# An antibody Fv against a Thermoproteus PilT domain protein

The target, a PilT domain protein from Thermoproteus: MRLVVDTSSFLYVVERRVGVDVLAEHTLFTTYAVLEELQTLAGRSRKARVALKLVRVLAPFVVGERGPADRSIVEAARRVGGAVLSGDSEIVERARRGGLAVVLFHDRELVAL

The starting Fv, each chain numbered sequentially: VH: QVQLVQSGAEVKKPGASVKVSCKASGYTFTDYYIHWVRQAPGQGLEWMGWIDPYYGTTNYAQKVQGRVTMTADTSTSTAYMDLRSLRSDDTAVYYCARHQMRKGLSVWGQGTTVTVSS VL: DIVMTQTPLSLSVTPGQPASISCKSSQSVKDLNGNNKLYWYLQKPGQPPQLLIYEASNRASGVPDRFSGSGSGTDFTLKISRVEAEDVGIYYCMQRSKPTPTFGQGTKVEIK

Backbone model:
Amino acid sequence: MRLVVDTSSFLYVVERRVGVDVLAEHTLFTTYAVLEELQTLAGRSRKARVALKLVRVLAPFVVGERGPADRSIVEAARRVGGAVLSGDSEIVERARRGGLAVVLFHDRELVAL
Amino acid sequence: QVQLVQSGAEVKKPGASVKVSCKASGYTFTDYYIHWVRQAPGQGLEWMGWIDPYYGTTNYAQKVQGRVTMTADTSTSTAYMDLRSLRSDDTAVYYCARHQMRKGLSVWGQGTTVTVSS
Amino acid sequence: DIVMTQTPLSLSVTPGQPASISCKSSQSVKDLNGNNKLYWYLQKPGQPPQLLIYEASNRASGVPDRFSGSGSGTDFTLKISRVEAEDVGIYYCMQRSKPTPTFGQGTKVEIK
Repeated sequence: MRLVVDTSSFLYVVERRVGVDVLAEHTLFTTYAVLEELQTLAGRSRKARVALKLVRVLAPFVVGERGPADRSIVEAARRVGGAVLSGDSEIVERARRGGLAVVLFHDRELVAL
Repeated sequence: QVQLVQSGAEVKKPGASVKVSCKASGYTFTDYYIHWVRQAPGQGLEWMGWIDPYYGTTNYAQKVQGRVTMTADTSTSTAYMDLRSLRSDDTAVYYCARHQMRKGLSVWGQGTTVTVSS
Repeated sequence: DIVMTQTPLSLSVTPGQPASISCKSSQSVKDLNGNNKLYWYLQKPGQPPQLLIYEASNRASGVPDRFSGSGSGTDFTLKISRVEAEDVGIYYCMQRSKPTPTFGQGTKVEIK
């Protein structure tokens, strides 16, 4: 499936040691807001530095939507016809109000919300 | 610098309506929700609702549902809160606040005093 | 709606002494990632509220390090390590784990 991945989901993969192939079997997208947030966090977090390396390995498409993550992720998902991968309540709320599918991690697997 | 500037104080009679404005500057207006929060004299903060200026969608507190309309004019970067059928217990300072993801209500307007009296 | 309960409702502190404010929610304020959607605000006399702490423990920009937030799930604490005169006002907790945010009733902090 097409998944637009948020910051917290990349960090979750690192923190919970999710197998890379759980994400790699899907077509992955992200946004500038997510990449910028990870870069900022990497200045003070080992987990975020590892997440940036994971992003380089996964090589998600970067959708050209600008603005804060809760808007840009939702608009990116609409533009690519994909689902939002997030457990962040603010992103999930906006995605669901926009009629978009939401996917999140449960343990080390993806589940539909 | 991010700033929210509200309209001036209002004195109203019961049964009237009031429309408070909140002019945003220093950021892309459509990128952030605007919340409205009121505070009756000597009381705590009471959330009234939010508007998403990008889609024009709203969410209202149950207590004011049916009496409130929140709008946004993207051409002037201004949010509005229209409260109808005013009662004496609507006397309060009304705040607008910008919602920033993860940081919550990070920037607040200066407040607008609305007095409802016979 | 999630009910937010603050204790104490009023606190009188000698300058330079610590202060502690409790906020309890009627249900967990964690999102699906486990992040606590809990916020602390200070309303100084005659001013609008200002953000102190976001997501339970992160200081907002410009907030002195004598302010710290802690807790998880339903139980949260704001601490001021040394109360100063400029810290006088009403402190509110707020949750944003649901589309309808809710505030605690406030804690008034005074200098004695």

All structures and binding outcomes described here are computed, not measured.

## Charged contacts at heavy 52 and light 37

The heavy Asp52Ser + light Lys37Asn variant is predicted to bind far less strongly than the running best, which is the starting design. Heavy Asp52, in CDR-H2, forms a salt bridge with target Arg94, while light Lys37, in CDR-L1, bridges to target Asp88 and Glu90. With both replaced by neutral residues, the Fv cannot be placed reliably on the target. The loss of ion pairs is a likely cause, though the two edits cannot be weighed separately.

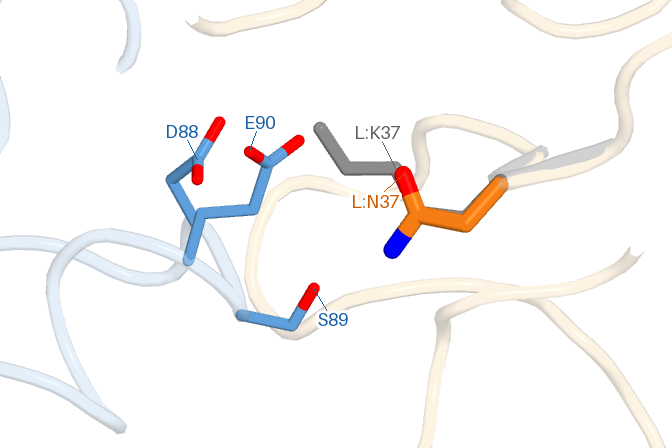
Light Lys37Asn, laid onto the earlier pose, with the old side chain gray, the new one orange and target Asp88, Ser89 and Glu90 blue. In every panel, a dashed line is a polar contact in that particular model; a bond that most other predictions lack is treated as absent in the text.

For the heavy Asp52Tyr variant, we'd expect binding to be much weaker than the running best's. Again no dependable binding mode emerges, and here a single edit is responsible. A bulky, neutral ring replaces the small carboxylate that pairs with target Arg94, which suggests that the site needs the charge, the compactness or both.

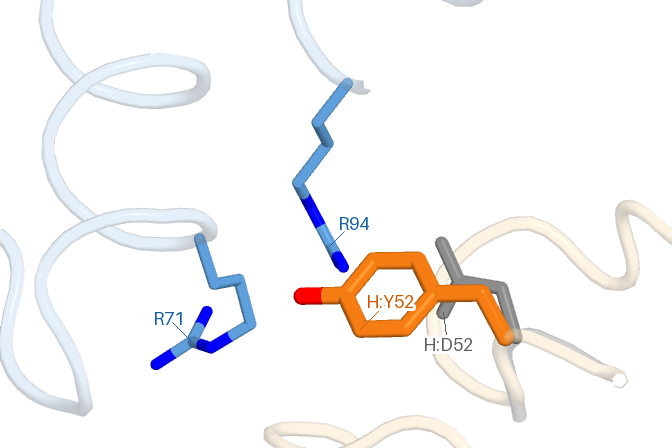
Heavy Asp52Tyr, laid onto the earlier pose, beside target Arg71 and Arg94.

## The CDR-H3 loop

Once heavy Met101Tyr is made, the binder is predicted to grip the target more tightly, and this variant becomes the running best. Methionine lies against target Ala69, Asp70 and Ile91. Tyrosine keeps those contacts, extends to target Asp88 and Glu90, and forms a hydrogen bond with Asp88. Light Asp31 also gains a hydrogen bond to the backbone of target Ser89. A ring carrying a hydrogen bond donor seems well suited to this patch, where nonpolar side chains sit among carboxylates.

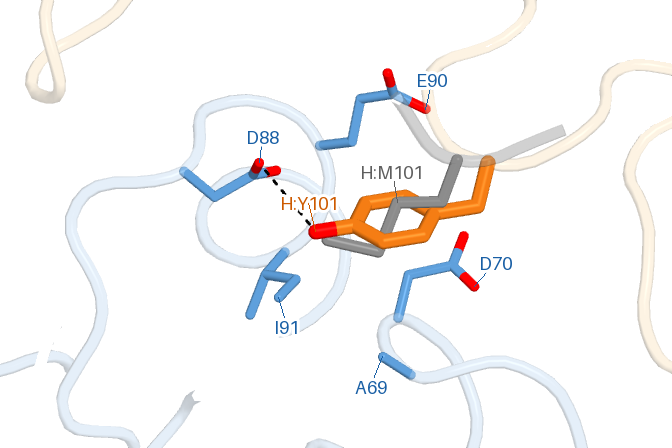
Heavy Met101Tyr among target Ala69, Asp70, Asp88, Glu90 and Ile91.

With heavy Arg102Asp, predicted affinity falls steeply. The arginine makes a salt bridge with target Glu37 and a backbone hydrogen bond to target Glu90. Aspartate keeps neither and only grazes Glu90. Reversing the charge near these glutamates probably turns attraction into repulsion. Elsewhere, heavy Tyr55 gains contact with target Val74 and light Glu55 no longer sits close to the like charge of target Glu90, but these changes do not compensate.

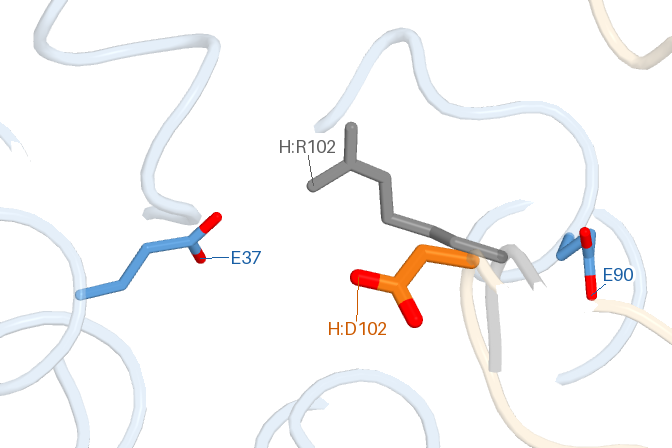
Heavy Arg102Asp with target Glu37 and Glu90.

## Heavy 33, 101 and 52

Assessed for binding, the heavy Tyr33Asp variant is predicted to be far stronger than the running best, and takes its place. In CDR-H1, the tyrosine simply rests against target Arg94, whereas aspartate forms salt bridges with both Arg94 and Arg97. Heavy Tyr55 also comes into contact with target Arg97 and Gly98. Matching the charge of the arginines appears to be worth much more than covering one with a ring, even though light Arg96 now lies close to the like charge of target Arg97.

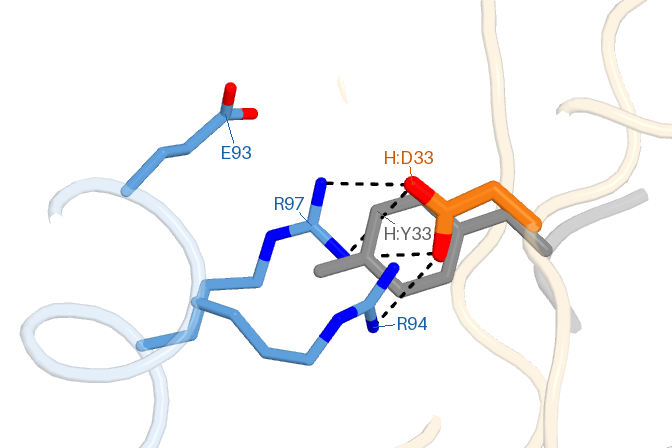
Heavy Tyr33Asp facing target Glu93, Arg94 and Arg97.

For heavy Tyr101His, we'd expect binding on par with the running best's, so tyrosine stays. Histidine loses contact with target Ala69 but preserves the rest of the packing and the hydrogen bond to target Asp88, while heavy His99 settles against target Glu90. The similar result suggests that the useful feature is one both residues share: a flat ring able to donate a hydrogen bond.

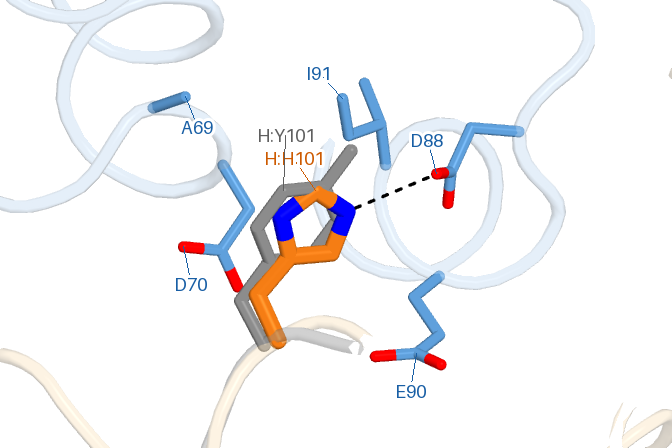
Heavy Tyr101His with target Ala69, Asp70, Asp88, Glu90 and Ile91.

Once heavy Asp33Thr + heavy Asp52Glu is made, the binder is expected to hold the target far more loosely. In the running best, heavy Asp33 pairs with target Arg94 and Arg97, and heavy Asp52 now pairs with both of these and with target Arg71. The variant's position on the target is too uncertain to assign new contacts. Threonine removes one charge and glutamate carries the other on a longer side chain, so either or both could upset this network.

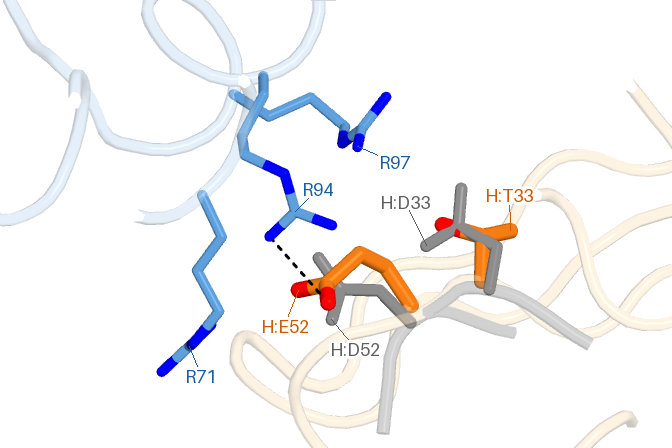
Heavy Asp33Thr + heavy Asp52Glu near target Arg71, Arg94 and Arg97.

## CDR-L1, CDR-H1 and CDR-H2

With heavy Thr30Val + light Asp31Ile, predicted affinity stays about where it is, and the running best is unchanged. Heavy 30 bonds to target Arg71 through its backbone, which valine can do as well. Isoleucine at light 31 replaces a like-charge encounter with target Asp88 by simple packing, but gives up the hydrogen bond and packing with target Ser89. Light Leu32 also loses its backbone hydrogen bond to target Gly87, while heavy Asp31 gains a salt bridge with target Arg71 and light Asn33 packs against target Ser8. These gains and losses may roughly cancel.

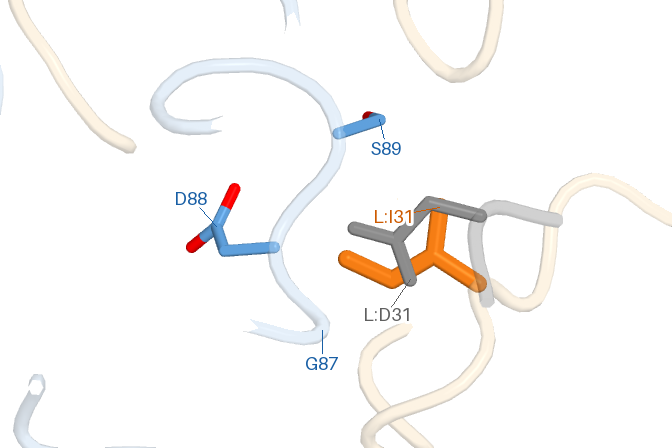
Light Asp31Ile beside target Gly87, Asp88 and Ser89.

The heavy Asp33Glu + light Lys37Tyr variant is computed to bind far less strongly than the running best. Glutamate keeps the salt bridge to target Arg97, but loses the one to Arg94 and comes near the target's acidic Glu93. Tyrosine at light 37 trades salt bridges with target Asp88 and Glu90 for a hydrogen bond to Asp88 and packing against Ser89 and Glu90. Light Glu55 is relieved of its closeness to target Glu90, evidently not enough to compensate. Both edits cost ion pairs, so neither can be singled out.

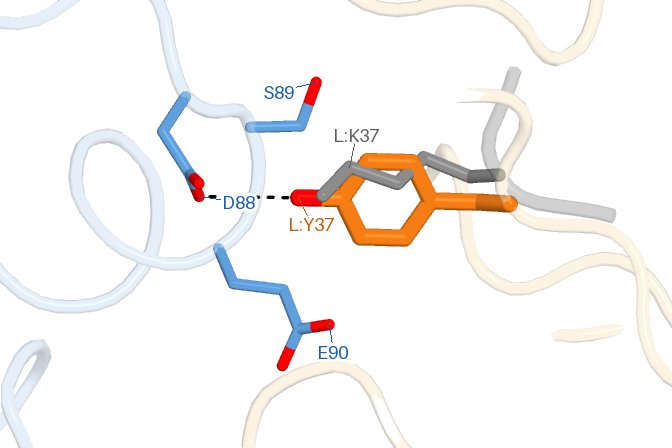
Light Lys37Tyr with target Asp88, Ser89 and Glu90.

For heavy Tyr54Lys + light Leu32Pro, we'd expect stronger binding than the running best's, and both edits are carried forward. Heavy Tyr54 lies against target Arg71 and Glu75 and hydrogen bonds to the latter; lysine makes a salt bridge with Glu75 instead. Heavy Asp33 adds a salt bridge, and heavy Asp31 a backbone hydrogen bond, to target Arg71, while heavy Tyr55 leaves target Arg97 and Gly98.

At light 32, proline keeps leucine's packing against target Gly87 and Leu104 but loses the backbone hydrogen bond to Gly87, consistent with its lack of an amide hydrogen. The added charge pairing may explain the gain, as may a stiffer CDR-L1, but neither edit is tested alone.

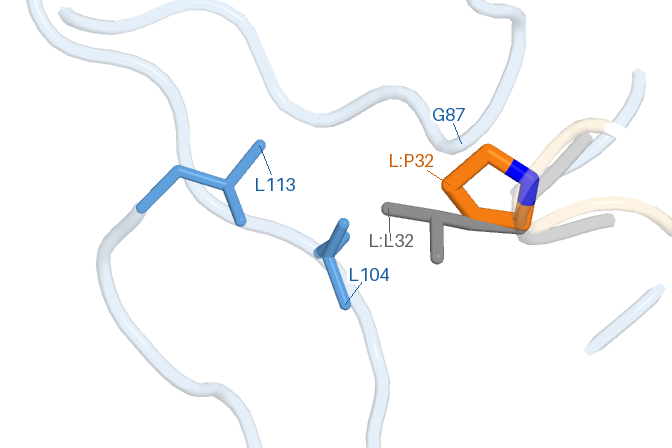
Light Leu32Pro near target Gly87, Leu104 and Leu113.

Once heavy Asp33Ser is made, the modelled grip on the target is much looser. The salt bridges from this position to target Arg71, Arg94 and Arg97 all disappear, and the Fv adopts a different pose in which serine hydrogen bonds to target Asp107. Since serine is also small and polar, this single edit suggests that aspartate's advantage over tyrosine depends on its charge, and that merely removing bulk is not enough.

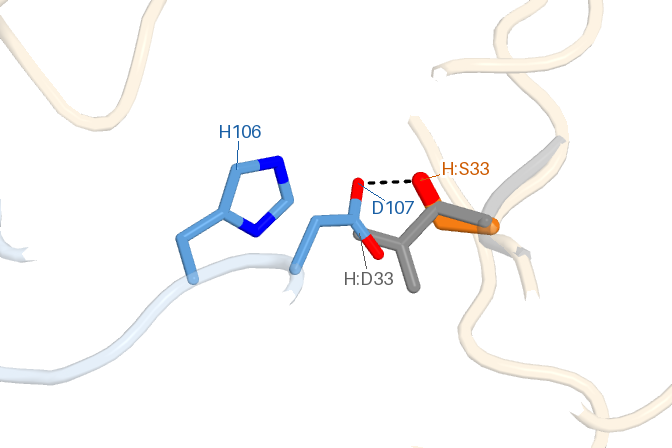
Heavy Asp33Ser, with the old binder laid onto the new pose, beside target His106 and Asp107.

## Light 99 and heavy 55

With light Pro99Asn, affinity is predicted to stay put, and proline is retained. Either residue at this CDR-L3 position rests against target Glu93, and the asparagine amide finds no hydrogen bond to the target. Light Arg96 gains a contact with target Glu90 to no evident effect. The packing here does not seem to depend on the proline ring.

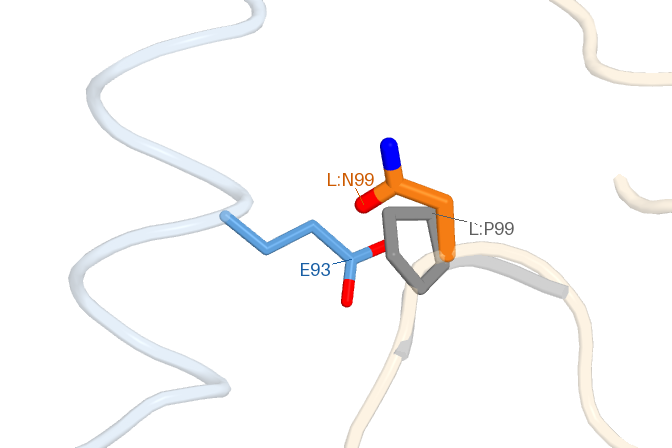
Light Pro99Asn next to target Glu93.

The heavy Tyr55Phe variant is predicted to bind about as strongly as the running best, and is not adopted. Tyrosine packs against target Glu75 and hydrogen bonds to it, whereas phenylalanine only brushes target Glu75 and Arg78. The contacts alone do not explain why this costs so little. Possibly water serves the glutamate about as well as the hydroxyl does.

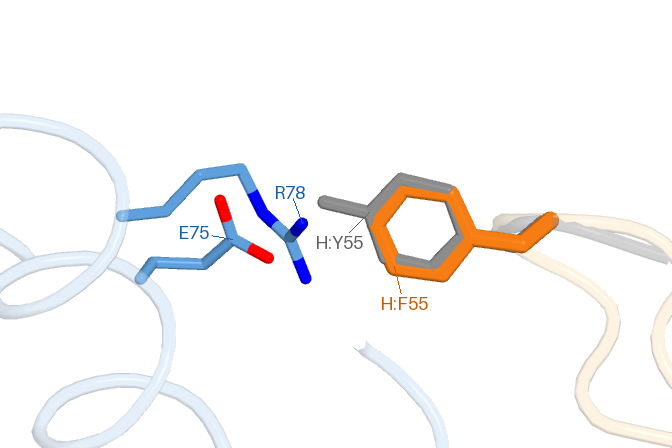
Heavy Tyr55Phe with target Glu75 and Arg78.

## The target's arginine cluster and acidic patch

For heavy Asp52Ser + light Tyr39Phe, we'd expect binding to be far weaker than the running best's. Salt bridges from heavy 52 to target Arg71, Arg94 and Arg97 give way to faint contact with the latter two. Light Tyr39 only skims target Glu90, and phenylalanine makes no consistent contact at all. The lost carboxylate is the likelier cause, in line with the other variants at heavy 52, though the light edit may contribute.

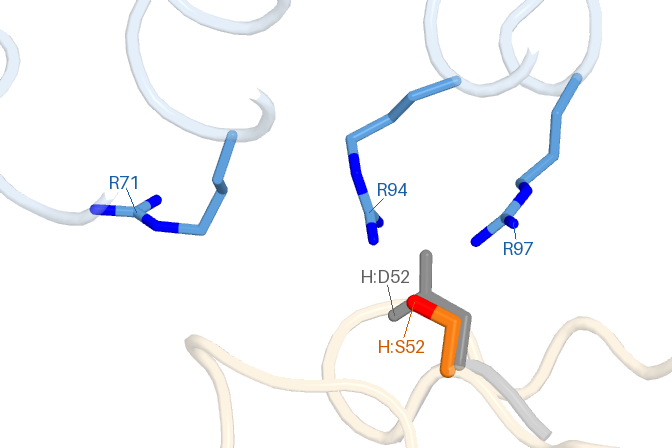
Heavy Asp52Ser among target Arg71, Arg94 and Arg97.

Once heavy Tyr101His + light Asn35Ile is made, the binder is predicted to grip about as tightly as the running best, which stands. Histidine again keeps tyrosine's contacts apart from target Ala69, including the hydrogen bond to target Asp88. Isoleucine at light 35 loses only a marginal contact with that aspartate. Light Asn33 gains a hydrogen bond to the backbone of target Gly87, while heavy Asp31 loses its backbone bond to target Arg71 and light Lys37 its salt bridge to target Asp88, apparently at little net cost.

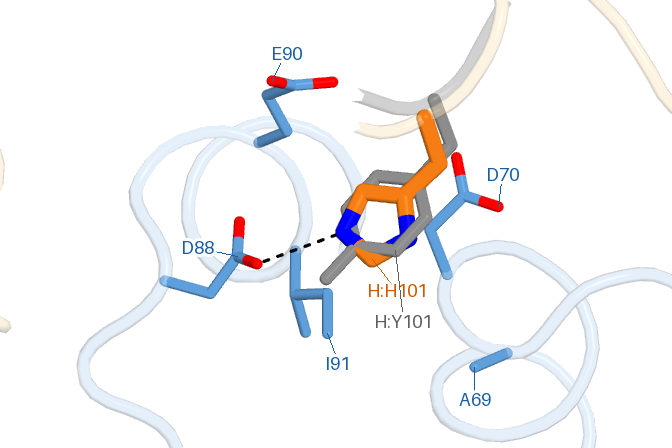
Heavy Tyr101His beside target Ala69, Asp70, Asp88, Glu90 and Ile91.

## The whole interface

The best design overall carries heavy Tyr33Asp + heavy Tyr54Lys + heavy Met101Tyr + light Leu32Pro. It is predicted to bind far more strongly than the starting Fv, and its interface is modelled with confidence.

Its sequence: VH: QVQLVQSGAEVKKPGASVKVSCKASGYTFTDYDIHWVRQAPGQGLEWMGWIDPKYGTTNYAQKVQGRVTMTADTSTSTAYMDLRSLRSDDTAVYYCARHQYRKGLSVWGQGTTVTVSS VL: DIVMTQTPLSLSVTPGQPASISCKSSQSVKDPNGNNKLYWYLQKPGQPPQLLIYEASNRASGVPDRFSGSGSGTDFTLKISRVEAEDVGIYYCMQRSKPTPTFGQGTKVEIK

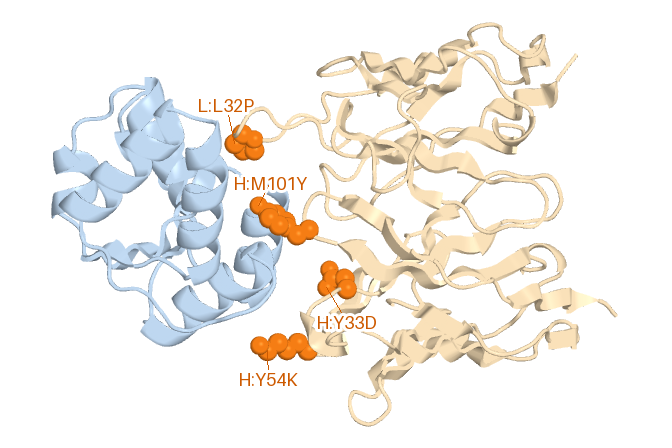
The final complex, with the target pale blue, the binder pale orange and the side chains that differ from the start as orange spheres.

Above all, the predictions favor aspartates at heavy 33 and heavy 52, facing target Arg71, Arg94 and Arg97. At the acidic patch around target Asp88 and Glu90, they favor a hydrogen-bonding ring at heavy 101, either tyrosine or histidine. Arginine is much preferred to aspartate at heavy 102, although the final model shows only its backbone bond to target Glu90. Lysine at light 37, lysine at heavy 54 opposite target Glu75, and proline at light 32 are supported only by paired edits.

Heavy 30 and 55 and light 31, 35 and 99 appear to tolerate the replacements tried. The changes to avoid are neutralizing either key aspartate and placing an acid at heavy 102. On the less direct evidence of paired edits, the predictions also argue against lengthening those aspartates to glutamate or removing the positive charge at light 37.